# Side-chain swaps in a minibinder for thioredoxin

The target is a bacterial thioredoxin.

Target sequence: MNATLIQCPGCGVRNRIPPDKLHLRPKCGRCGRSLAGEGTGTVMELNDQGFDRVVSESALLVLVDFYSPACGPCRMLAPVIDTIARNFSGRLLVAKLDTSRHQMAASRFQIRGVPTLLLFKNGRVVDQIVGAASQDEIEQHIRALL

Starting binder sequence: DEEERKAVEFFNAYVKMVNAYRAFKREKRTGRLTKAIKRLRLRQFKRAYRNTLRVAKKNKAPKKEVKFVKKDYRERLREFYK

Backbone model:
């Protein structure tokens, strides 16, 4: 039984979570923030403080959905992102970031419009999908980089 | 789950509408927009919109998102007449 190493998006501390406890919505032992979504088939919410460490230290390909609550296409895309997280469980870390609340990451990656999807490998942007795209198109981009 | 399947179906229909519009804009920008091509793209765009609304009704898509799709359609439709 393998322990999963999950980096807290808020404080950056790595947490060892037994696989049989992932369904219990594990929290960071240091700061108490949720660790759900670390390649477990769910979507992790990021903030500006934790973004770099999650993306840079992930052993998995990382998909980040840059969105805004006021953005219609973003809201319509959200269930597609949820489905992708489940389809690629164990192979892909899926996260999202609210650009209306966390503008540092959006500015750093020059996010000019939402939705925008970035794919990270080894801490580097390796692909970008701007605007509304179908599930099939997004999954094709992911498979090309696995 | 069935709620996600319905949401994905609705979104995929909307993406087809947006792609028809994107094709029109690309042809306009690259100087390849003939009268016949413009008419084809407008027909495709309108057909995809009607299908998006049909799917929205079938799947009982949230009113907020249907309202957005209708507004987005009207705004893009104006671009065909510029």
């Amino acid at each position: 039984m393998n322990a999963t190493l999950i980096q807290c998006p808020g404080c950056g501390v790595r947490n060892r979570i037994p696989p049989d406890k992932l369904h219990l919505r594990p929290k960071c032992g240091r700061c108490g923030r949720s660790l759900a979504g670390e390649g477990t088939g769910t979507v992790m919410e990021l903030n500006d403080q934790g973004f770099d460490r999650v993306v840079s230290e992930s052993a998995l390909l990382v998909l980040v959905d840059f969105y805004s609550p006021a953005c219609g296409p973003c809201r319509m895309l959200a269930p597609v992102i949820d489905t992708i997280a489940r389809n690629f469980s164990g192979r892909l870390l899926v996260a999202k970031l609210d650009t209306s609340r966390h503008q540092m990451a959006a500015s750093r990656f020059q996010i000019r419009g939402v939705p925008t999807l970035l794919l990270f490998k080894n801490g580097r942007v390796v692909d970008q999908i701007v605007g509304a795209a179908s599930q099939d198109e997004i999954e094709q981009h992911i498979r090309a980089l696995l | 789950d069935e709620e996600e399947r319905k949401a994905v179906e609705f979104f995929n229909a909307y993406v087809k509408m947006v792609n028809a519009y994107r094709a029109f804009k690309r042809e306009k920008r690259t100087g390849r927009l003939t009268k016949a091509i413009k008419r084809l793209r407008l027909r495709q765009f309108k057909r995809a919109y009607r299908n998006t609304l049909r799917v929205a009704k079938k799947n009982k898509a949230p009113k907020k998102e249907v309202k957005f799709v209708k507004k987005d359609y009207r705004e893009r439709l104006r671009e065909f007449y510029k």

Every structure and every effect on binding described here is a computed prediction, not a measurement.

## Binder helix 1 and the contact with target Arg75

Does the binder swap Val15Gln weaken or strengthen the predicted association with the target? It weakens it greatly. In the parent, meaning the best design so far, Val15 in helix 1 rests against the target's loop residues Ala132 and Ala133. With glutamine, no reliable pose emerges. A polar amide is probably a poor partner for two small, nonpolar side chains.

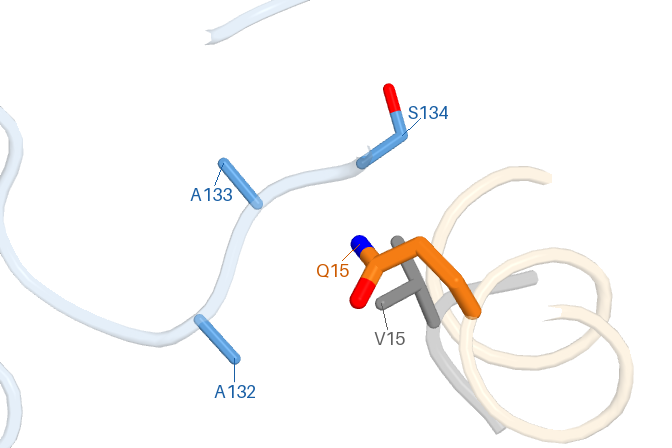
Val15Gln near target Ala132, Ala133 and Ser134, with the old side chain in gray, the new one in orange and the target's residues in blue. In every panel, a dashed line is a polar contact in that particular model; some don't hold up in repeat predictions, and the text doesn't count them.

Is the Val8Arg/Lys64Glu/Glu65Asp/Lys82Arg candidate predicted to bind more tightly or more loosely than the parent? Far more loosely. Val8, in helix 1, packs against target Val80, which arginine only grazes. In helix 3, Lys64 lies along target Arg75, but glutamate hardly reaches it despite the attractive charge. Asp65 keeps Glu65's salt bridge to that arginine while losing its packing on target Arg75 and Met76. Binder loop position 82 makes no lasting contact either way. Lost packing is a plausible cause, though no single swap can be blamed.

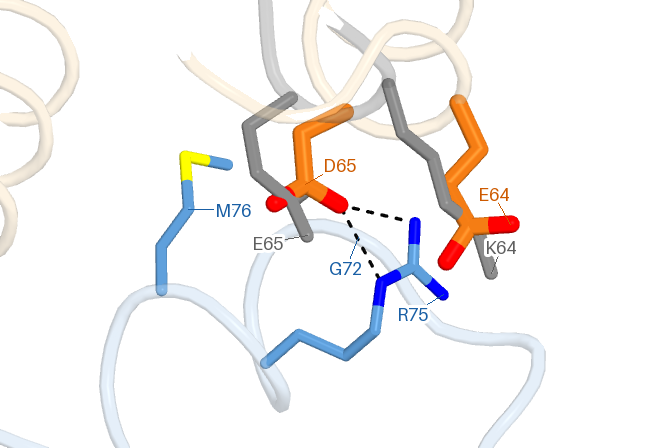
Glu65Asp and Lys64Glu near target Gly72, Arg75 and Met76.

Does Tyr14Leu hurt predicted binding? Yes, badly. The parent's Tyr14, in helix 1, lies against target Pro73 and Met76, and the leucine candidate has no dependable pose. Leucine is hydrophobic too, so the ring's reach or flat face may be what matters.

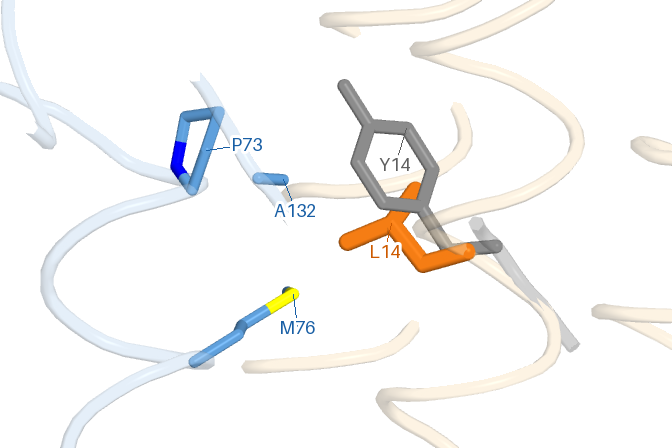
Tyr14Leu near target Pro73, Met76 and Ala132.

Does Arg5Glu/Val8Arg/Val15Ile/Glu65Asp weaken or strengthen the modelled association? It weakens it. Arg8 gives up valine's contact with target Val80, instead packing against and hydrogen-bonding to target Thr83, close to the like charge of target Arg86. Asp65 again keeps only the salt bridge. Ile15 preserves valine's contacts, and binder position 5 stays clear of the target. The new hydrogen bond apparently cannot offset the combined losses.

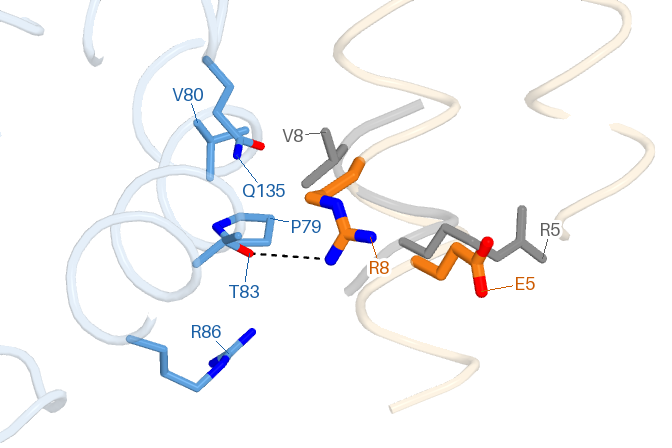
Val8Arg and Arg5Glu, with target Pro79, Val80, Thr83, Arg86 and Gln135.

Should Glu4Asp/Asn12Tyr/Tyr14Gln/Glu65Lys bind more tightly or more loosely than the parent? Much more loosely, by prediction, and without a trustworthy pose. The parent's Glu4, early in helix 1, hydrogen-bonds to target Thr83 and pairs with target Arg86, while Asn12 merely brushes target Ser134 and Gln135. The candidate shortens the first and enlarges the second. It also removes the Tyr14 ring and puts a positive charge where Glu65 meets target Arg75. Any of these could contribute.

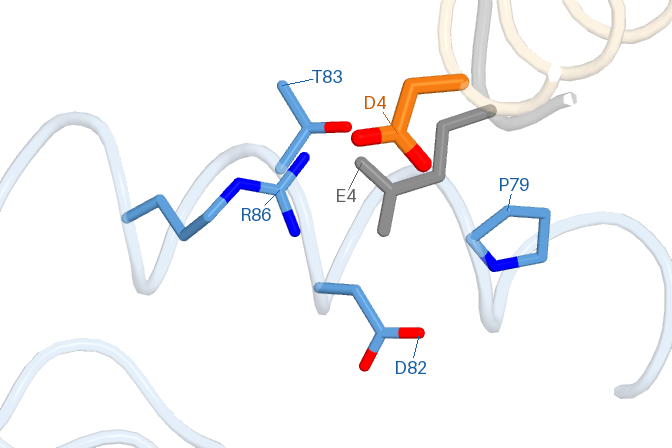
Glu4Asp, with the candidate laid onto the parent's pose, near target Pro79, Asp82, Thr83 and Arg86.

Does Phe11Leu/Asn12Gln/Arg22Ser/Glu65Asp hurt computed binding? Yes, it does. Phe11, in helix 1, spans target Met76, Leu77, Val80, Ala132 and Ala133, whereas leucine misses both alanines. Ser22 loses Arg22's hydrogen bond to the backbone of target Ala132, Gln12 makes no steady contact, and Asp65 retains just its salt bridge. Binder Val8 also slips off target Val80, and binder Glu4 loses its bond to target Thr83. Together, the swaps seem to loosen helix 1 along its length.

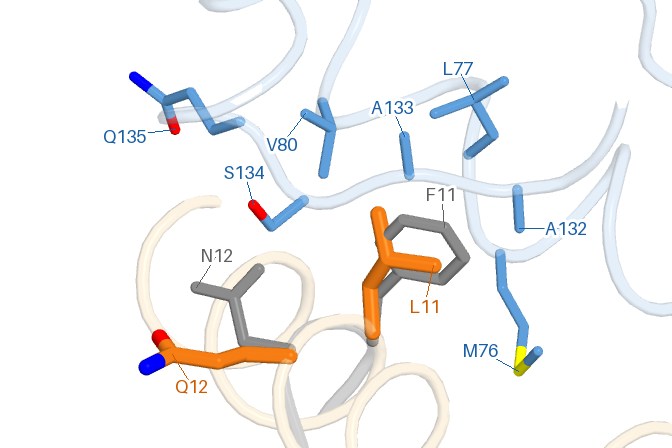
Phe11Leu and Asn12Gln, with target Met76, Leu77, Val80 and the stretch from Ala132 to Gln135.

## Binder helix 3 and the nonpolar face of helix 1

Does Lys25Met/Lys64Arg/Glu65Phe/Tyr73Phe weaken or strengthen the predicted association? It weakens it. Phe65 packs against target Arg75 and Met76 as glutamate does, but cannot form the salt bridge. Arg64 remains near the positive charge of target Arg75 without lysine's packing. Binder positions 25 and 73 have no steady contacts before or after. Elsewhere, binder Phe11 loses target Ala133 and binder Val69 loses target Met76. Target Arg75 may need a polar partner, though this combination cannot establish that.

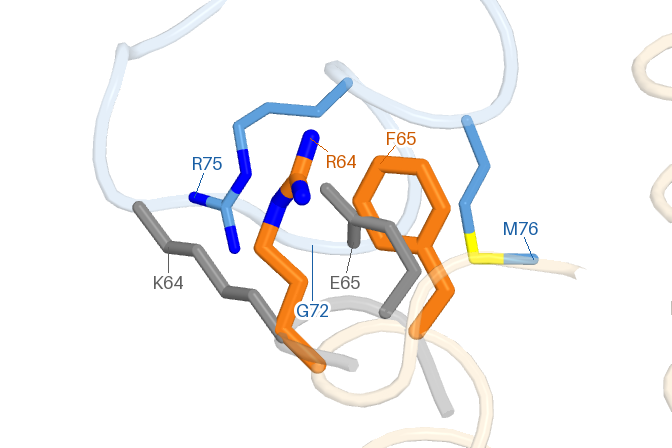
Glu65Phe and Lys64Arg near target Gly72, Arg75 and Met76.

Is the Val8Gln candidate expected to bind more tightly or more loosely than the parent? Far more loosely. The parent's valine makes a nonpolar contact with target Val80, and glutamine leaves the complex without a convincing pose. Since this swap stands alone, it suggests more directly than the arginine candidates that binder position 8 needs a hydrophobic side chain.

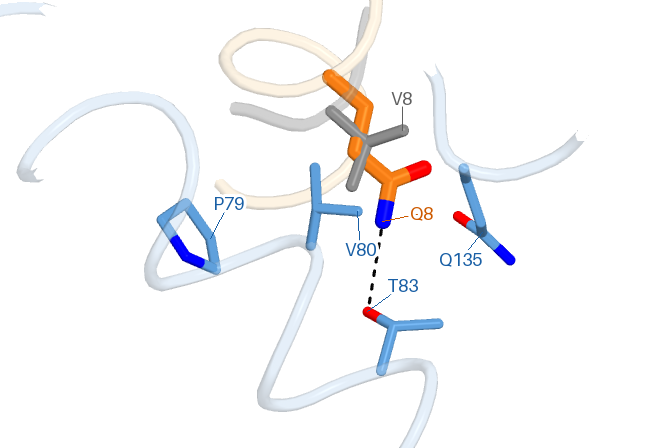
Val8Gln near target Pro79, Val80, Thr83 and Gln135.

Does Val8Ala/Phe11Leu/Val15Pro/Phe68Tyr hurt predicted binding? Yes, severely, and no credible pose remains. Two side chains that contact target Val80 shrink, and proline, which tends to disrupt helices, replaces the valine facing the target's alanines. In helix 3, Phe68 covers target Gly72, Pro73 and Met76, and the swap adds a hydroxyl to that ring. These effects cannot be separated.

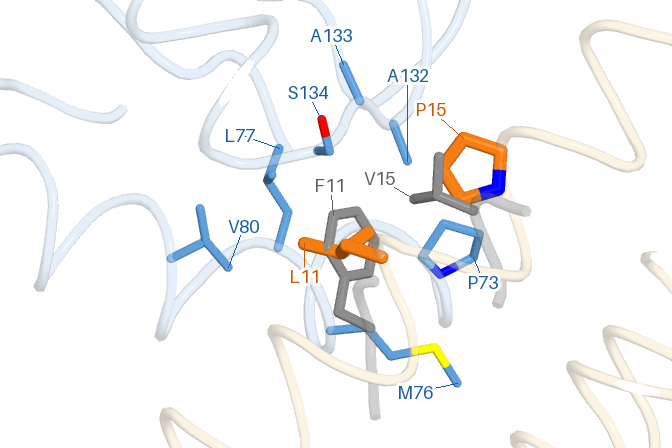
Phe11Leu and Val15Pro, with target Pro73, Met76, Leu77, Val80, Ala132, Ala133 and Ser134.

Does Lys64Tyr weaken or strengthen the computed association? It weakens it. Tyrosine removes a like-charge pairing with target Arg75, keeps the packing and adds a hydrogen bond. However, binder Glu65 loses both its salt bridge and its packing with that arginine. The local gain appears to come at a neighbor's expense.

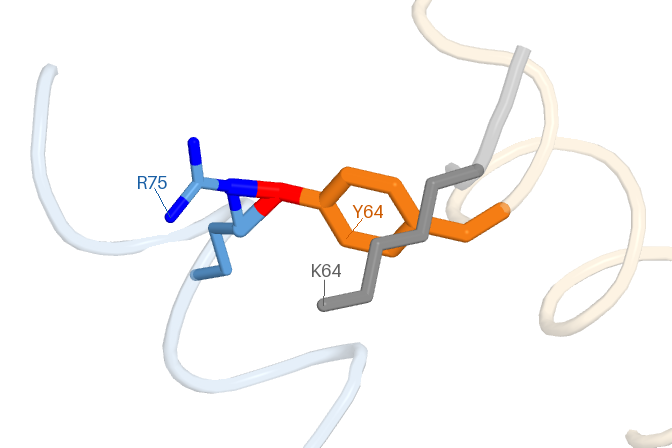
Lys64Tyr beside target Arg75.

Is Val8Glu/Val15Ile/Thr30Ser/Thr52Ala modelled as binding more tightly or more loosely than the parent? More loosely, and in a different pose. Glu8 forms a salt bridge with target Arg75 in place of valine's packing on target Val80. Ile15 leaves the target's alanines and only skims target Pro79. Binder positions 30 and 52, in helices 1 and 2, make no steady contact in either design. Ile15 keeps its contacts in an earlier candidate, so the charge at position 8 is the likelier, though unproven, cause of the shift.

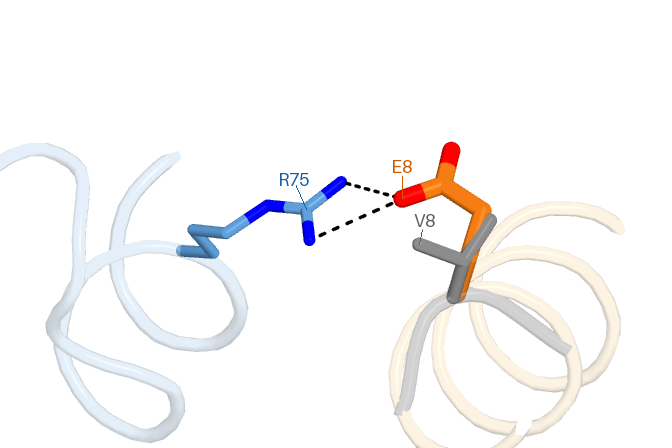
Val8Glu and target Arg75, with the old binder laid onto the new pose.

Does Glu4Leu/Ala7Phe/Phe11Leu/Glu65Arg hurt the binding prediction? Yes, greatly, leaving no reliable pose. The parent's small Ala7, in helix 1, sits against target Pro79, where phenylalanine may not fit. Leu11 offers less surface than the ring it replaces, Arg65 could repel target Arg75, and Leu4 cannot make glutamate's polar contacts. The result does not show which of these matter.

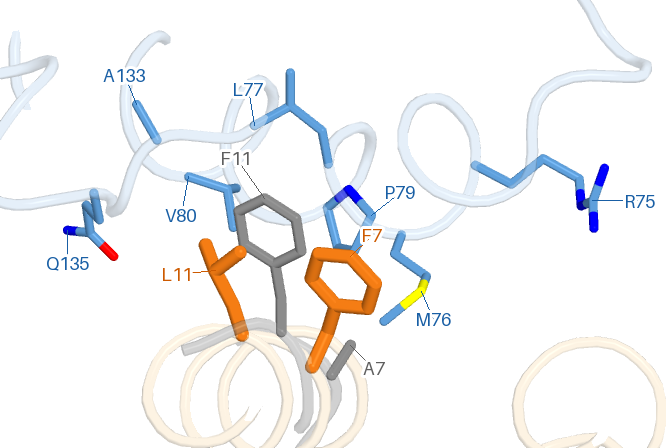
Phe11Leu and Ala7Phe, with the candidate laid onto the parent's pose, among target residues including Met76, Leu77, Pro79, Val80 and Ala133.

## Binder helix 1 against the target's helix and loop

Does Phe10Glu weaken or strengthen the predicted association? It weakens it. Phe10 presses against target Met76, which glutamate scarcely touches. Binder Asn12 gains a hydrogen bond to the backbone of target Gln135, but that apparently does not make up for the lost cover over the hydrophobic methionine.

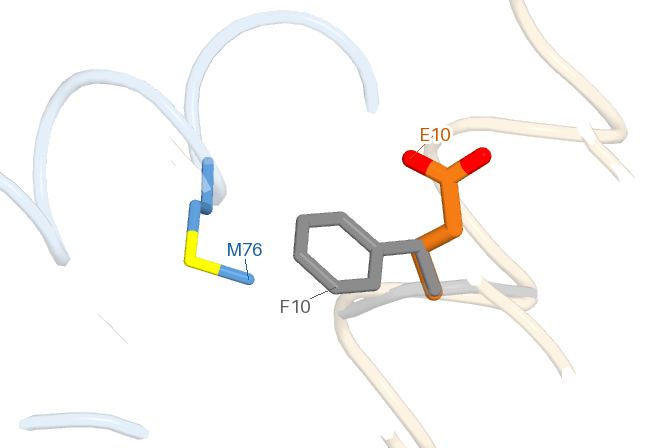
Phe10Glu beside target Met76.

Is the Arg22Tyr candidate expected to bind more tightly or more loosely than the parent? Much more loosely. Arg22, farther along helix 1, hydrogen-bonds to the backbone of target Ala132, and with tyrosine the binder's placement becomes uncertain. Arginine's long, flexible chain may reach that backbone in a way that neither a rigid ring nor the earlier short serine can.

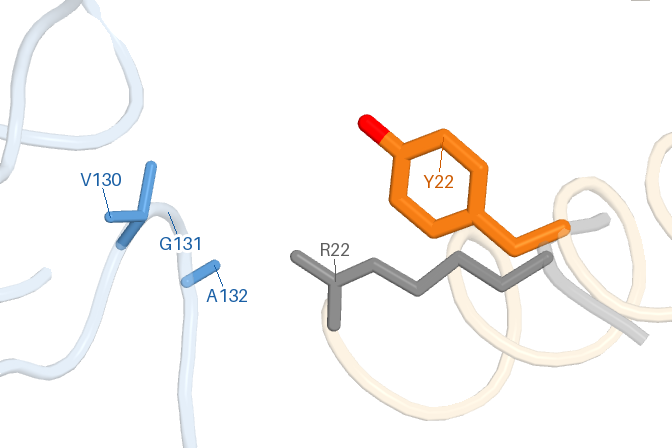
Arg22Tyr near target Val130, Gly131 and Ala132.

Does Val15Tyr hurt modelled binding? Yes, by a wide margin. Tyrosine keeps valine's contact with target Ala133, adds packing on target Ser134 and hydrogen-bonds to target Glu137, but loses target Ala132. These contacts do not readily explain so large a drop. Taken with the glutamine result, it suggests that this site prefers a compact, nonpolar side chain.

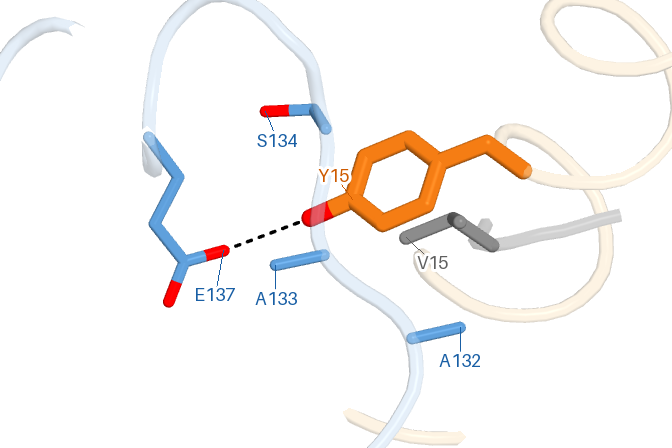
Val15Tyr near target Ala132, Ala133, Ser134 and Glu137.

Does Glu4Gln weaken or strengthen the predicted association? It does neither, and the parent is retained. Glutamine keeps the hydrogen bond to target Thr83, trades the salt bridge with target Arg86 for a hydrogen bond, and adds another to the backbone of target Pro79. It also removes a negative charge near target Asp82. The changes may cancel, and the salt bridge looks dispensable.

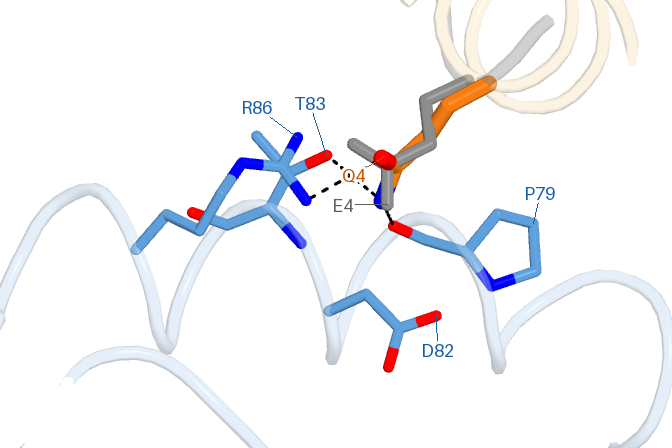
Glu4Gln near target Pro79, Asp82, Thr83 and Arg86.

Is the Phe11Tyr candidate predicted to bind more tightly or more loosely than the parent? More tightly, and it becomes the new parent. Tyrosine preserves phenylalanine's packing on target Met76, Leu77, Val80, Ala132 and Ala133, and adds a hydrogen bond to the backbone of target Ala133. The gain probably comes from adding this bond without giving up any packing.

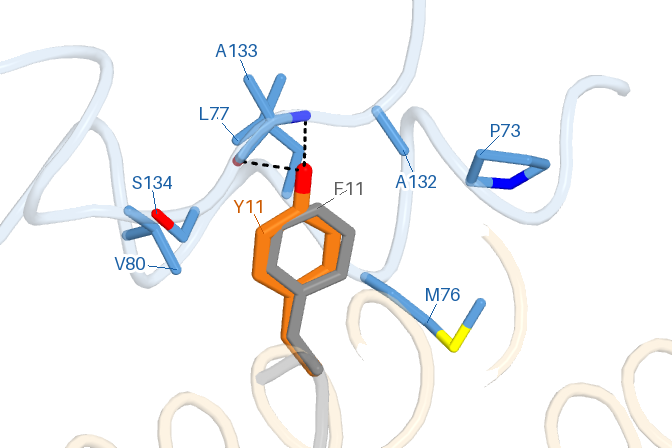
Phe11Tyr, with target Pro73, Met76, Leu77, Val80, Ala132, Ala133 and Ser134.

Does Glu4Leu/Val8Ile/Ala13Lys/Glu65Asn hurt the predicted binding of the Tyr11 parent? No, it helps, and these swaps are carried forward. Leu4 packs against target Pro79, abandoning glutamate's contacts with target Thr83 and Arg86 and its unfavorable closeness to target Asp82. Ile8 keeps target Val80 and extends to target Pro79 and Thr83. Asn65 replaces the salt bridge and packing on target Arg75 with a hydrogen bond, while still resting on target Met76. Binder position 13 has no steady contact before or after, and binder Tyr14 loses target Pro73.

Broader hydrophobic packing is a plausible explanation, but no swap earns individual credit. Leu4 also appears in a much poorer candidate, so its company evidently matters.

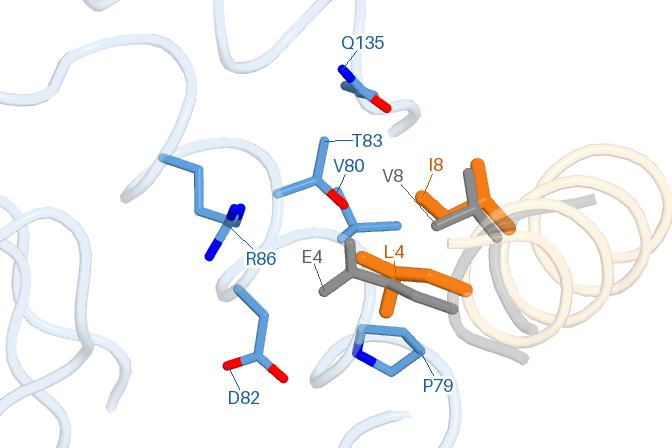
Glu4Leu and Val8Ile, with target Pro79, Val80, Asp82, Thr83, Arg86 and Gln135.

## The interface as a whole

The best design overall carries Glu4Leu/Val8Ile/Phe11Tyr/Ala13Lys/Glu65Asn. It is predicted to bind far better than the starting binder, with a confidently modelled interface.

Final binder sequence: DEELRKAIEFYNKYVKMVNAYRAFKREKRTGRLTKAIKRLRLRQFKRAYRNTLRVAKKNKAPKKNVKFVKKDYRERLREFYK

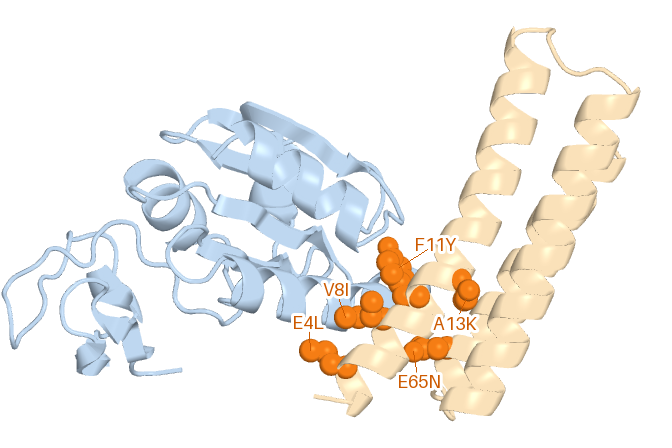
The whole final complex, with the target in pale blue, the binder in pale orange and the side chains that differ from the start as orange spheres.

The predictions favor a binder that covers the target's nonpolar patch at Met76, Leu77, Pro79 and Val80 and reaches its loop at Ala132 and Ala133. Binder position 11 bridges the two and does best as tyrosine. Binder positions 10 and 14 favor aromatic rings against target Met76, which binder Phe68 and Val69 also cover. Positions 8 and 15 favor branched hydrophobic side chains, isoleucine and valine in the best design, while small Ala7 sits against target Pro79.

At the edges, the predictions favor keeping binder Arg22 for its backbone hydrogen bond and Lys64 alongside target Arg75. Neither starting salt bridge appears essential: binder position 4 accepts glutamine or, in the right combination, leucine, and position 65 can meet target Arg75 with a neutral asparagine.

The predictions disfavor polar or charged side chains at binder positions 8, 10 and 15, a bulky ring at 15 or 22, and loss of the ring at 14. Leucine at 11 and a positive charge at 65 also look unpromising, though both appear only in combinations. A new hydrogen bond tends to pay off here when the surrounding contacts survive.